# Changing a minibinder against a NADAR domain

The target is a NADAR domain-containing protein from Bacillota.

Target sequence: MYINTYSNHYQQTIDHFHGAYAFLSNFYPSRIYYRGYWYANNEAAFQAQKTISPKEQLQFTKLRNPKDAKKLGREVQLRSDWESVKLMYMYEICMCKFMQNPTLCKALLATGNCHLVEGNNWGDYFWGSVNGHGENHLGKILMDIRAKLQFEC

Starting binder sequence: MSFFLTPEGKKFRKEFLKEIKDEELAKEFKEIDKFFDKPENFKKFEKKAKKFIKKALKKIKKKKLTQNQRAKLAGIVAFLSHAIEEVKEREKE

Predicted starting complex, target first:
């Protein structure tokens, strides 16, 4: 029998991005500049990348309500390479959010080493998790950004 | 329309009040919340919000809090900081 000497700590989990944790959500109001446009939130910026049409992209800059951005995102002419680029866009947009909004950056760092999970009840297994199951790509992106920014806020 | 008066802003305020366990901070947040519906009092709002932020940051530093509790207070600080910036931007008109 041996004593475990690894740095093997239980981390706390944040498994919902609402209430006081809403700043982790793409729906949170965060003015960002991304690829030539200002957006009112990450959701608007992200949905705008679904199309290569500048005319369609410009419509998202006028939306303050992220639900409207999500709805409009279902109506644009979807770019043929969307599935291959969407992770890259989400990462870049999340990085813009925290780099351009210092108080949000500090809030992200205040999560320390917590495991971050976008728990949801609307069936998103790719970006988040439903009842403990999902790939949680948003949470993984946020944890990677947190690590990269830890000396820059 | 200012974000803090939108339906989303009002929803965040209600949820924050439920999540503040510190009695002093909860009382102070209630005072701030009274001014969200009275935009003519923006200077009082800013003063009270900055006071809350200062106290919350001090408690994050000096109190023995869990990481979840620190993140919650930091999230509320970020929200109030955003609201202060929105009020300042409206004043430039």
């Amino acid at each position: 029998m041996y004593i475990n000497t690894y740095s093997n700590h239980y981390q706390q989990t944040i498994d919902h991005f609402h209430g006081a944790y809403a700043f982790l959500s793409n729906f949170y109001p965060s003015r960002i500049y991304y690829r030539g446009y200002w957006y009112a939130n990450n959701e608007a910026a992200f949905q705008a990348q679904k199309t290569i049409s500048p005319k369609e992209q410009l419509q998202f800059t006028k939306l303050r309500n992220p639900k409207d951005a999500k709805k409009l995102g279902r109506e644009v002419q979807l770019r043929s390479d969307w599935e291959s680029v969407k992770l890259m866009y989400m990462y870049e947009i999340c990085m813009c959010k925290f780099m351009q909004n210092p108080t949000l950056c500090k809030a992200l760092l205040a999560t320390g080493n917590c495991h971050l999970v976008e728990g949801n009840n609307w069936g998103d297994y790719f970006w988040g998790s439903v009842n403990g199951h999902g790939e949680n790509h948003l949470g993984k992106i946020l944890m990677d950004i947190r690590a990269k920014l830890q000396f820059e806020c | 329309m200012s974000f803090f008066l939108t339906p989303e802003g009002k929803k965040f305020r209600k949820e924050f009040l439920k999540e503040i366990k510190d009695e002093e901070l909860a009382k102070e947040f209630k005072e701030i919340d009274k001014f969200f519906d009275k935009p003519e009092n923006f200077k009082k709002f800013e003063k009270k919000a900055k006071k809350f932020i200062k106290k919350a940051l001090k408690k994050i530093k000096k109190k023995k809090l869990t990481q979840n509790q620190r993140a919650k207070l930091a999230g509320i600080v970020a929200f109030l900081s955003h609201a202060i910036e929105e009020v300042k931007e409206r004043e430039k008109e």

All structures and binding effects here are computed, and only experiments could confirm them.

## F3K, E15G, R70Y and A74V

What happens when the binder takes lysine in its opening loop, glycine in helix 1, and tyrosine and valine in helix 4?

The changes are predicted to impair binding severely, so the starting binder remains the working design. Its F3 rests on target P29, E15 hydrogen-bonds to the backbone of target G19, and A74 and, faintly, R70 meet target A107 and A110. The variant cannot be placed reliably. Lost contact or crowding could each be responsible.

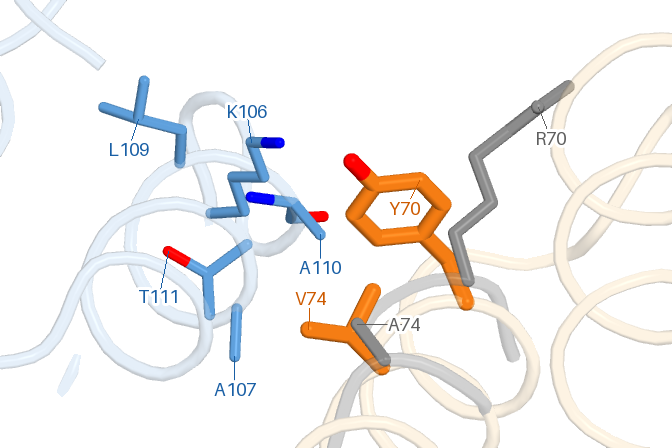
R70Y and A74V are overlaid on the earlier pose near target A107 and A110, with old side chains gray, new ones orange and target residues blue. Here and below, any dashes link polar atoms that lie close in one sampled model; the discussion ignores those that don't recur across predictions.

## F3M, E8W, R70Q and A74R

How do methionine in the opening loop, tryptophan in helix 1, and glutamine and arginine in helix 4 fare?

This design is predicted to bind far worse and is dropped. Binder E8 and R70 only graze target N65 and A110, while A74 sits against target A107, where arginine may lack room. No dependable pose emerges to test that idea.

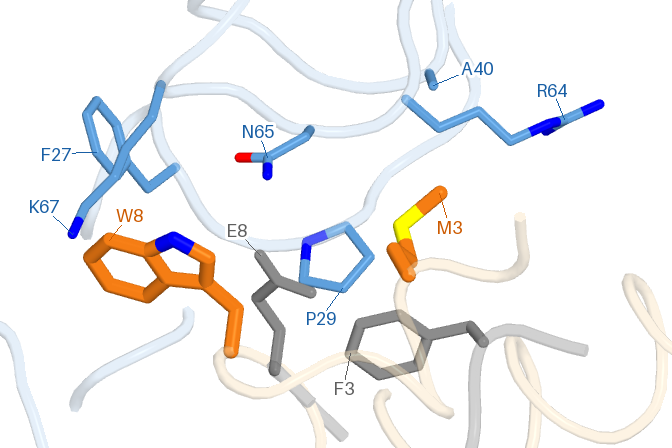
E8W and F3M are shown with target P29, R64, N65 and K67.

## E19K, Q67N and N68Q

What follows from reversing a charge in helix 1 and swapping two neighboring amides in helix 4?

The modelled interaction gets stronger, and this becomes the working design. Binder K19 lies against target H18, giving up E19's hydrogen bond to the target A20 backbone. The shorter N67 hydrogen-bonds to target N113 in place of Q12 and A110. Q68 preserves contacts with target Q12, T13 and Y21. Amides plausibly suit these loops by both donating and accepting hydrogen bonds, though no change earns the credit alone.

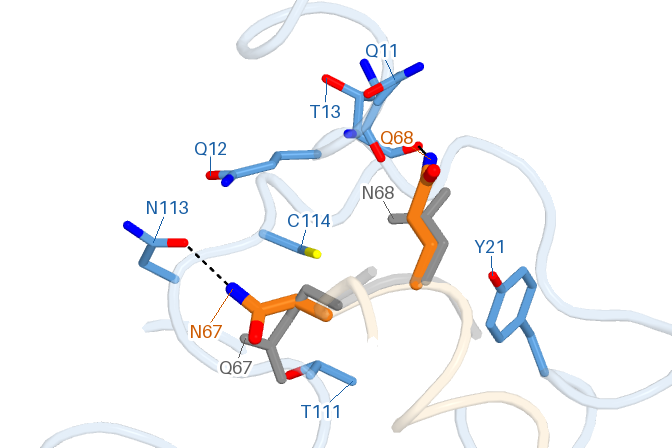
N68Q and Q67N are shown with target Q12, T13, Y21 and N113.

## F16Y, A71H and A74P

What if a helix 1 ring gains a hydroxyl while two helix 4 alanines become histidine and proline?

Predicted binding is much worse, so the working design stays. Binder F16 covers target G19, A20 and A22, A71 sits against target Y21 and T111, and A74 meets target A107. The variant has no trustworthy pose. Histidine may be too bulky, and proline tends to break helices.

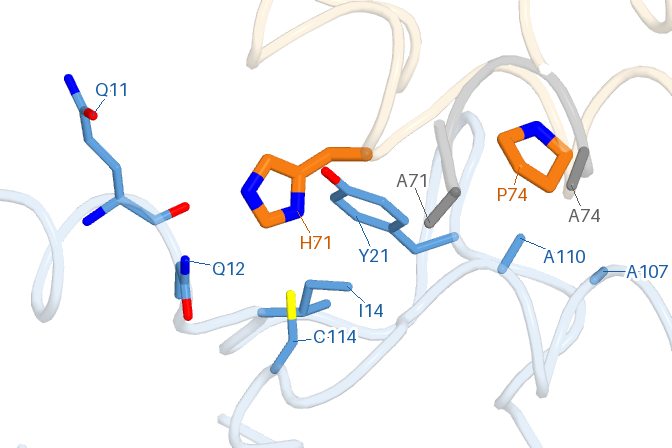
A71H and A74P are overlaid on the earlier pose beside target Y21, A107 and A110.

## F16I, K72I and I76V

How does the binder respond to branched nonpolar replacements in helices 1 and 4?

The modelled interaction gets far weaker, and the design is set aside. Binder I16 keeps only target A20 from F16's patch. I72 touches target Y21 but loses K72's contact with A20, and V76 loses I76's faint contact there. The pose shifts, taking binder F12 off target Y28 and P29. Lysine's long carbon chain may span this surface better than isoleucine.

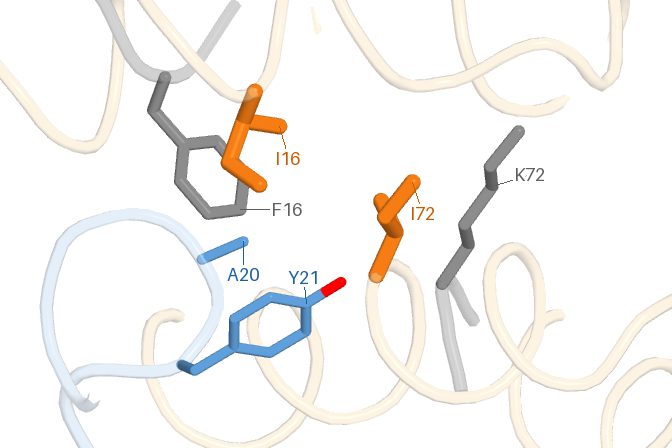
F16I and K72I are shown with target A20 and Y21, the old binder overlaid on the new pose.

## E8Y and R70W

What do aromatic rings do in place of charged residues in helices 1 and 4?

They are predicted to impair binding greatly and are not kept. In the working design, binder E8 lies against target N65 and R70 against target A110. The variant's placement is uncertain. Rigid rings may fit these spots less readily than flexible chains.

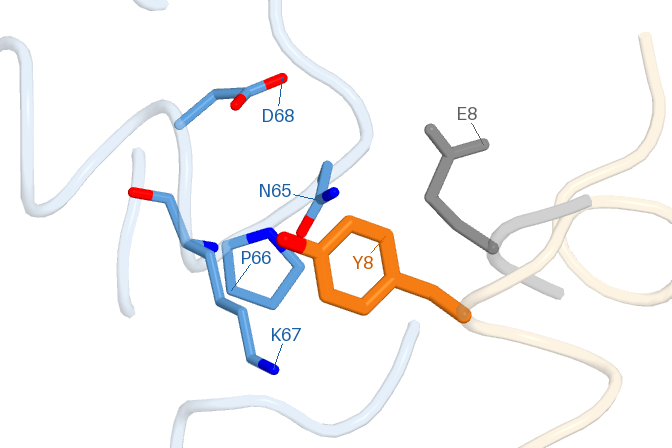
E8Y is overlaid on the earlier pose near target N65, K67 and D68.

## T6S, F12L, A71E and G75L

What comes of smaller residues in the opening loop and helix 1, with larger ones in helix 4?

The design is predicted to bind much worse and is discarded. Binder T6 brushes target R64, F12 rests on target Y28 and P29, and G75 lies close to target A20, F23, Y28 and A107. Without a reliable pose the cause is unclear, but enlarging G75 and A71 could push helix 4 away.

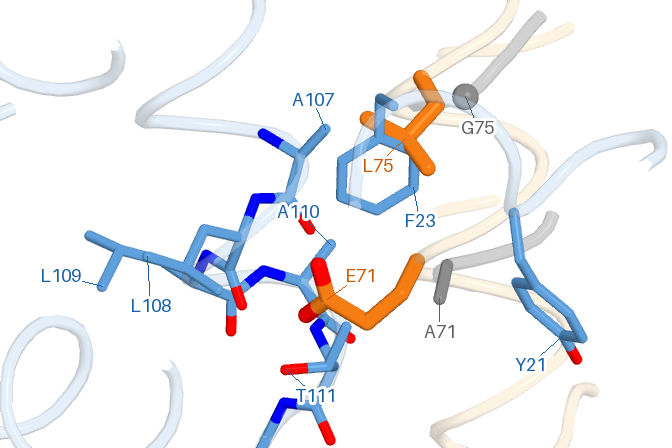
A71E and G75L are overlaid on the earlier pose among target Y21, F23, A107 and T111.

## F12I and F16I

What happens when two helix 1 phenylalanines become isoleucine?

The pair is predicted to improve binding and enters the working design. Binder I12 leaves target P29, keeps Y28, and takes over G19 and A22 from position 16, which retains A20. Binder E8 gains a salt bridge to target K67, and E15 a hydrogen bond to target H18. Smaller side chains may let the helix settle differently. F16I also appeared alongside K72I and I76V, so its value probably depends on its companions.

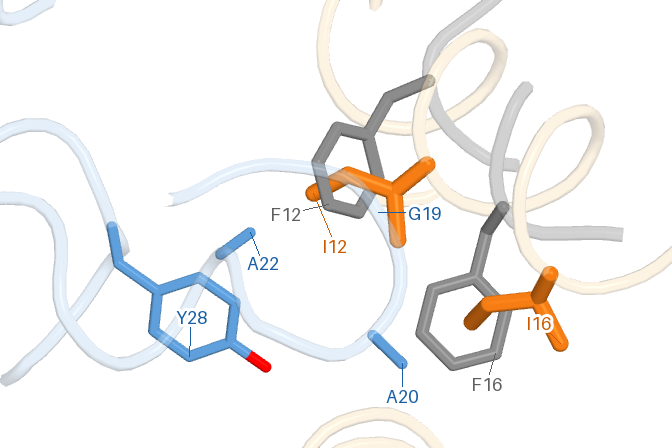
F12I and F16I are shown with target G19, A20, A22 and Y28, the old binder overlaid on the new pose.

## Q68Y, F79M and H82I

How does helix 4 fare with tyrosine, methionine and isoleucine?

Modelled binding weakens sharply, leaving the working design as it is. Binder Q68 hydrogen-bonds with target Q12, T13 and Y21, F79 grazes target Y28, and H82 rests on target P29. No convincing pose is found for the variant. Tyrosine may be unable to fit where the amide does.

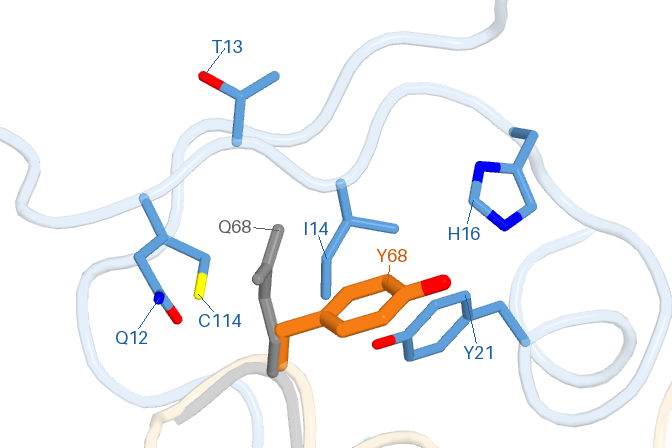
Q68Y is overlaid on the earlier pose beside target Q12, T13 and Y21.

## E8R, A71L and A74G

What if a helix 1 charge is reversed while one helix 4 alanine grows and another shrinks?

This design is predicted to bind far worse and is not retained. Its pose is unresolved, but arginine would put a positive charge where binder E8 pairs with target K67. Leucine may crowd target Y21 and T111, while glycine removes the methyl group facing target A107.

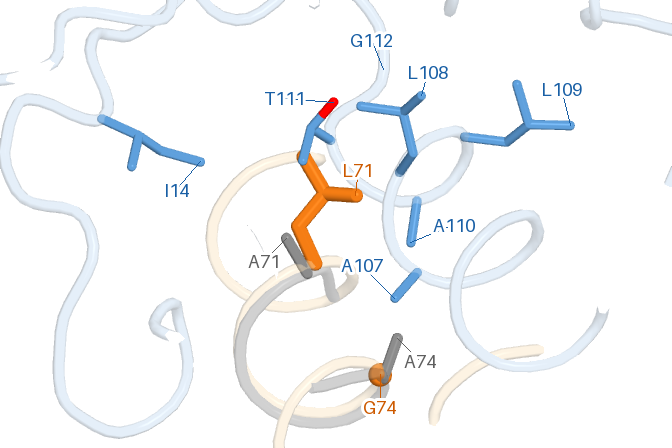
A71L and A74G are overlaid on the earlier pose near target A107, A110 and T111.

## F3E and F79M

What follows when phenylalanines in the opening loop and helix 4 become glutamate and methionine?

The modelled interaction gets much weaker, and both changes are dropped. Binder E3 still meets target P29, and M79 still grazes target Y28, so local contacts explain little. Elsewhere, binder E8 loses its salt bridge, I12 leaves target G19 and N67 leaves target G112.

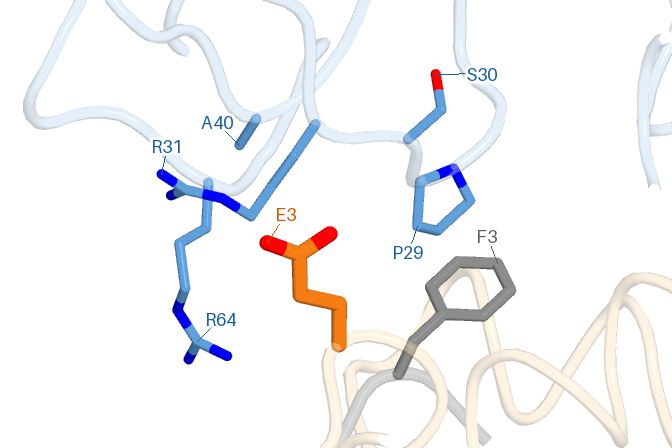
F3E is shown with target P29, R31 and R64.

## K72R and F79G

What is the effect of exchanging one positive residue for another and removing a ring, both in helix 4?

Together they are predicted to impair binding heavily, so neither stays. Binder R72 keeps target A20 and Y21, and G79's backbone hydrogen-bonds to target Y28. However, binder F3 replaces I12 against target A22 and Y28, and the E8 salt bridge disappears. The missing ring may allow this rearrangement.

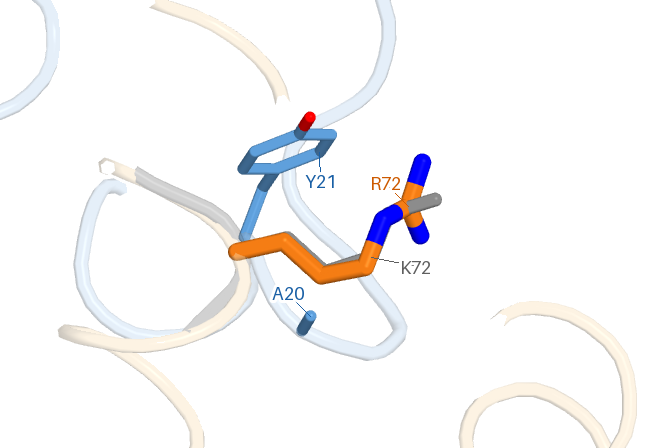
K72R is shown with target A20 and Y21.

## N67M, A71M and A78L

How do longer nonpolar side chains along helix 4 perform?

Predicted binding falls steeply, and the working design stands. The variant cannot be positioned with confidence. Methionine cannot reproduce binder N67's amide hydrogen bonding toward target N113. Added bulk may also be awkward at A71 and at A78, which lies near target Y28, T103 and L104.

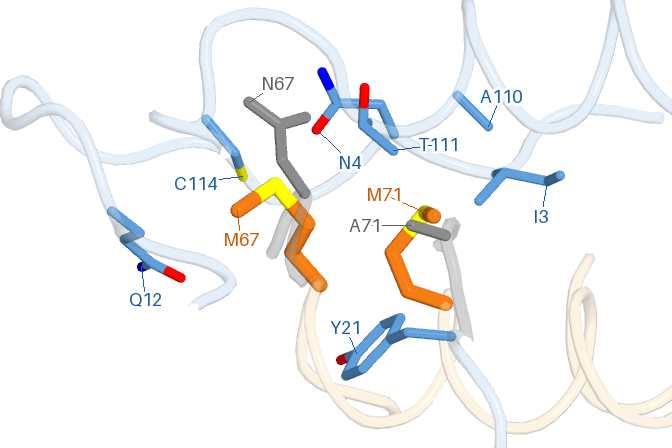
A71M and N67M are shown with target Q12, Y21, A110 and T111.

## T66I and A78R

What happens with isoleucine just before helix 4 and arginine within it?

The design is predicted to bind much worse and is left behind. Binder T66 lies against polar target Q12, and isoleucine removes its hydroxyl. Arginine brings bulk and charge toward target T103 and L104. Either could matter, and no firm pose distinguishes them.

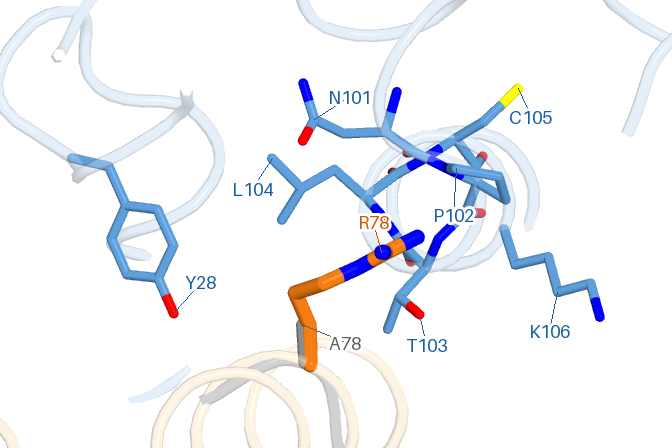
A78R is overlaid on the earlier pose near target Y28, T103 and L104.

## S2P, K19E, F36M and A71G

What comes of two loop changes, restoring glutamate in helix 1 and placing glycine in helix 4?

These changes are predicted to improve binding, and all join the working design. Binder G71 trades alanine's contacts with target Y21 and T111 for a backbone-to-backbone hydrogen bond with target A110, perhaps because glycine allows a closer approach. E19 regains the target A20 backbone, where K19 had no lasting contact, though binder E86 loses a salt bridge to target R64. Positions 2 and 36 make no consistent target contact before or after. Individual contributions remain unknown.

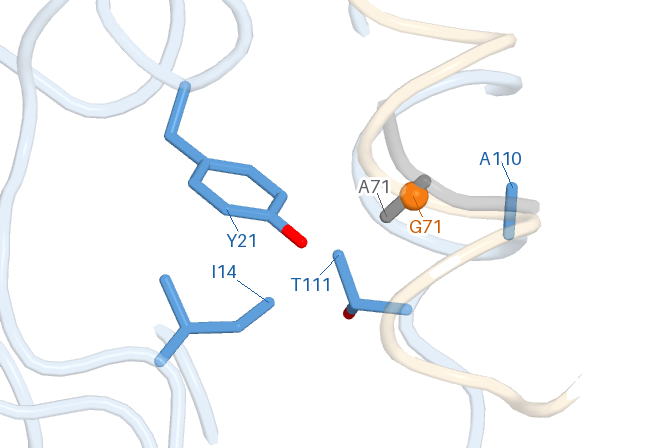
A71G is shown with target Y21, A110 and T111.

## I12M, R70Y and I76T

How does the binder fare with methionine in helix 1 and two hydroxyl-bearing residues in helix 4?

Its modelled interaction gets far weaker, so the changes are dropped. Binder I12 rests on target A22 and Y28, R70 on target A110, and I76 on target A20. The variant's pose is unreliable, but threonine would offer A20 less nonpolar surface.

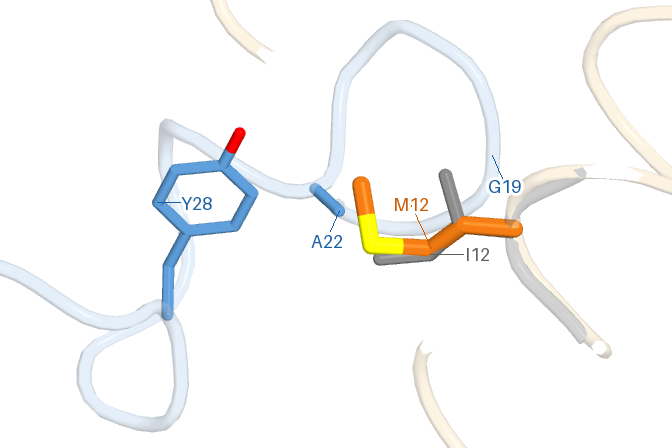
I12M is overlaid on the earlier pose beside target G19, A22 and Y28.

## E19K, K38N, N67K and Q68N

What if binder positions 19 and 67 take lysine, while loop position 38 and helix position 68 take asparagine?

The design is predicted to bind worse and is not adopted. Binder K19 loses the hydrogen bond to target A20. K67 still bonds to target N113 but leaves T111 and G112, and N68 keeps target Q12 and Y21 but loses T13. Position 38 stays out of regular contact. Binder T66 and R70 also disengage, suggesting a looser fit around the start of helix 4.

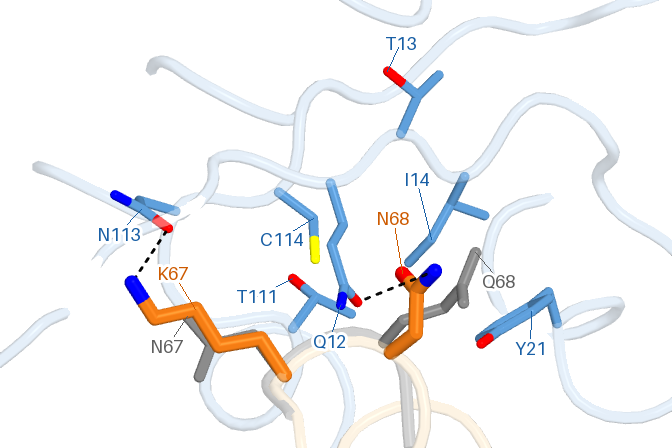
Q68N and N67K are shown with target Q12, T13, T111 and N113.

## F3G, A74I and F79H

What follows from glycine in the opening loop, with isoleucine and histidine in helix 4?

The combination is predicted to impair binding severely and is not kept. Binder H79 goes beyond F79's faint contact, hydrogen-bonding to target Y28 and the G19 and A20 backbones. Yet G3 nearly loses target P29, I74 moves from target A107 to A110, and binder E8 and T66 lose their partners. New hydrogen bonds need not mean better predicted binding.

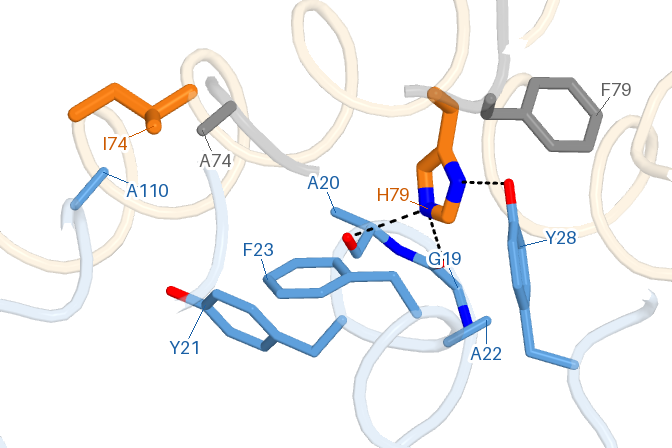
F79H and A74I are shown with target G19, A20, Y28 and A110.

## What this target wants from a binder

The best design carries S2P, F12I, F16I, F36M, Q67N, N68Q and A71G. It is predicted to bind far better than the starting binder, with a confidently modelled interface.

Final binder sequence: MPFFLTPEGKKIRKEILKEIKDEELAKEFKEIDKFMDKPENFKKFEKKAKKFIKKALKKIKKKKLTNQQRGKLAGIVAFLSHAIEEVKEREKE

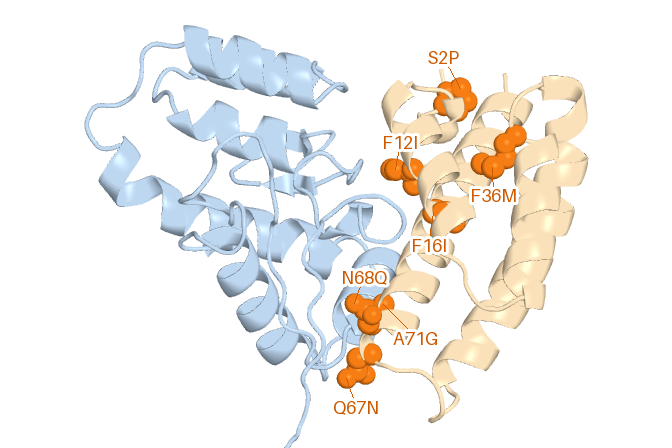
The final complex shows the target in pale blue and the binder in pale orange, with side chains that differ from the start as orange spheres.

Because changes came in groups, these preferences are inferences. In helix 1, the predictions favor compact nonpolar I12 and I16 against target A20, A22 and Y28. Around them, binder E8 pairs with target K67, while E15 and E19 hydrogen-bond to the target's H18–A20 loop.

Around the start of helix 4, they favor polar T66, N67 and Q68, facing target Q12, T13 and N113. Further along, they favor small residues: G71 by target A110, A74 against target A107, and G75 and A78. Binder R70, K72 and I76 supply flanking contacts, and F3 and H82 cover target P29.

The predictions argue against bulk at binder positions 71, 74, 75 and 78, aromatic rings at 8, 68 and 70, and a positive charge facing target K67. Every design replacing binder F3, A74 or F79 is also predicted to bind far worse, even when it gains contacts.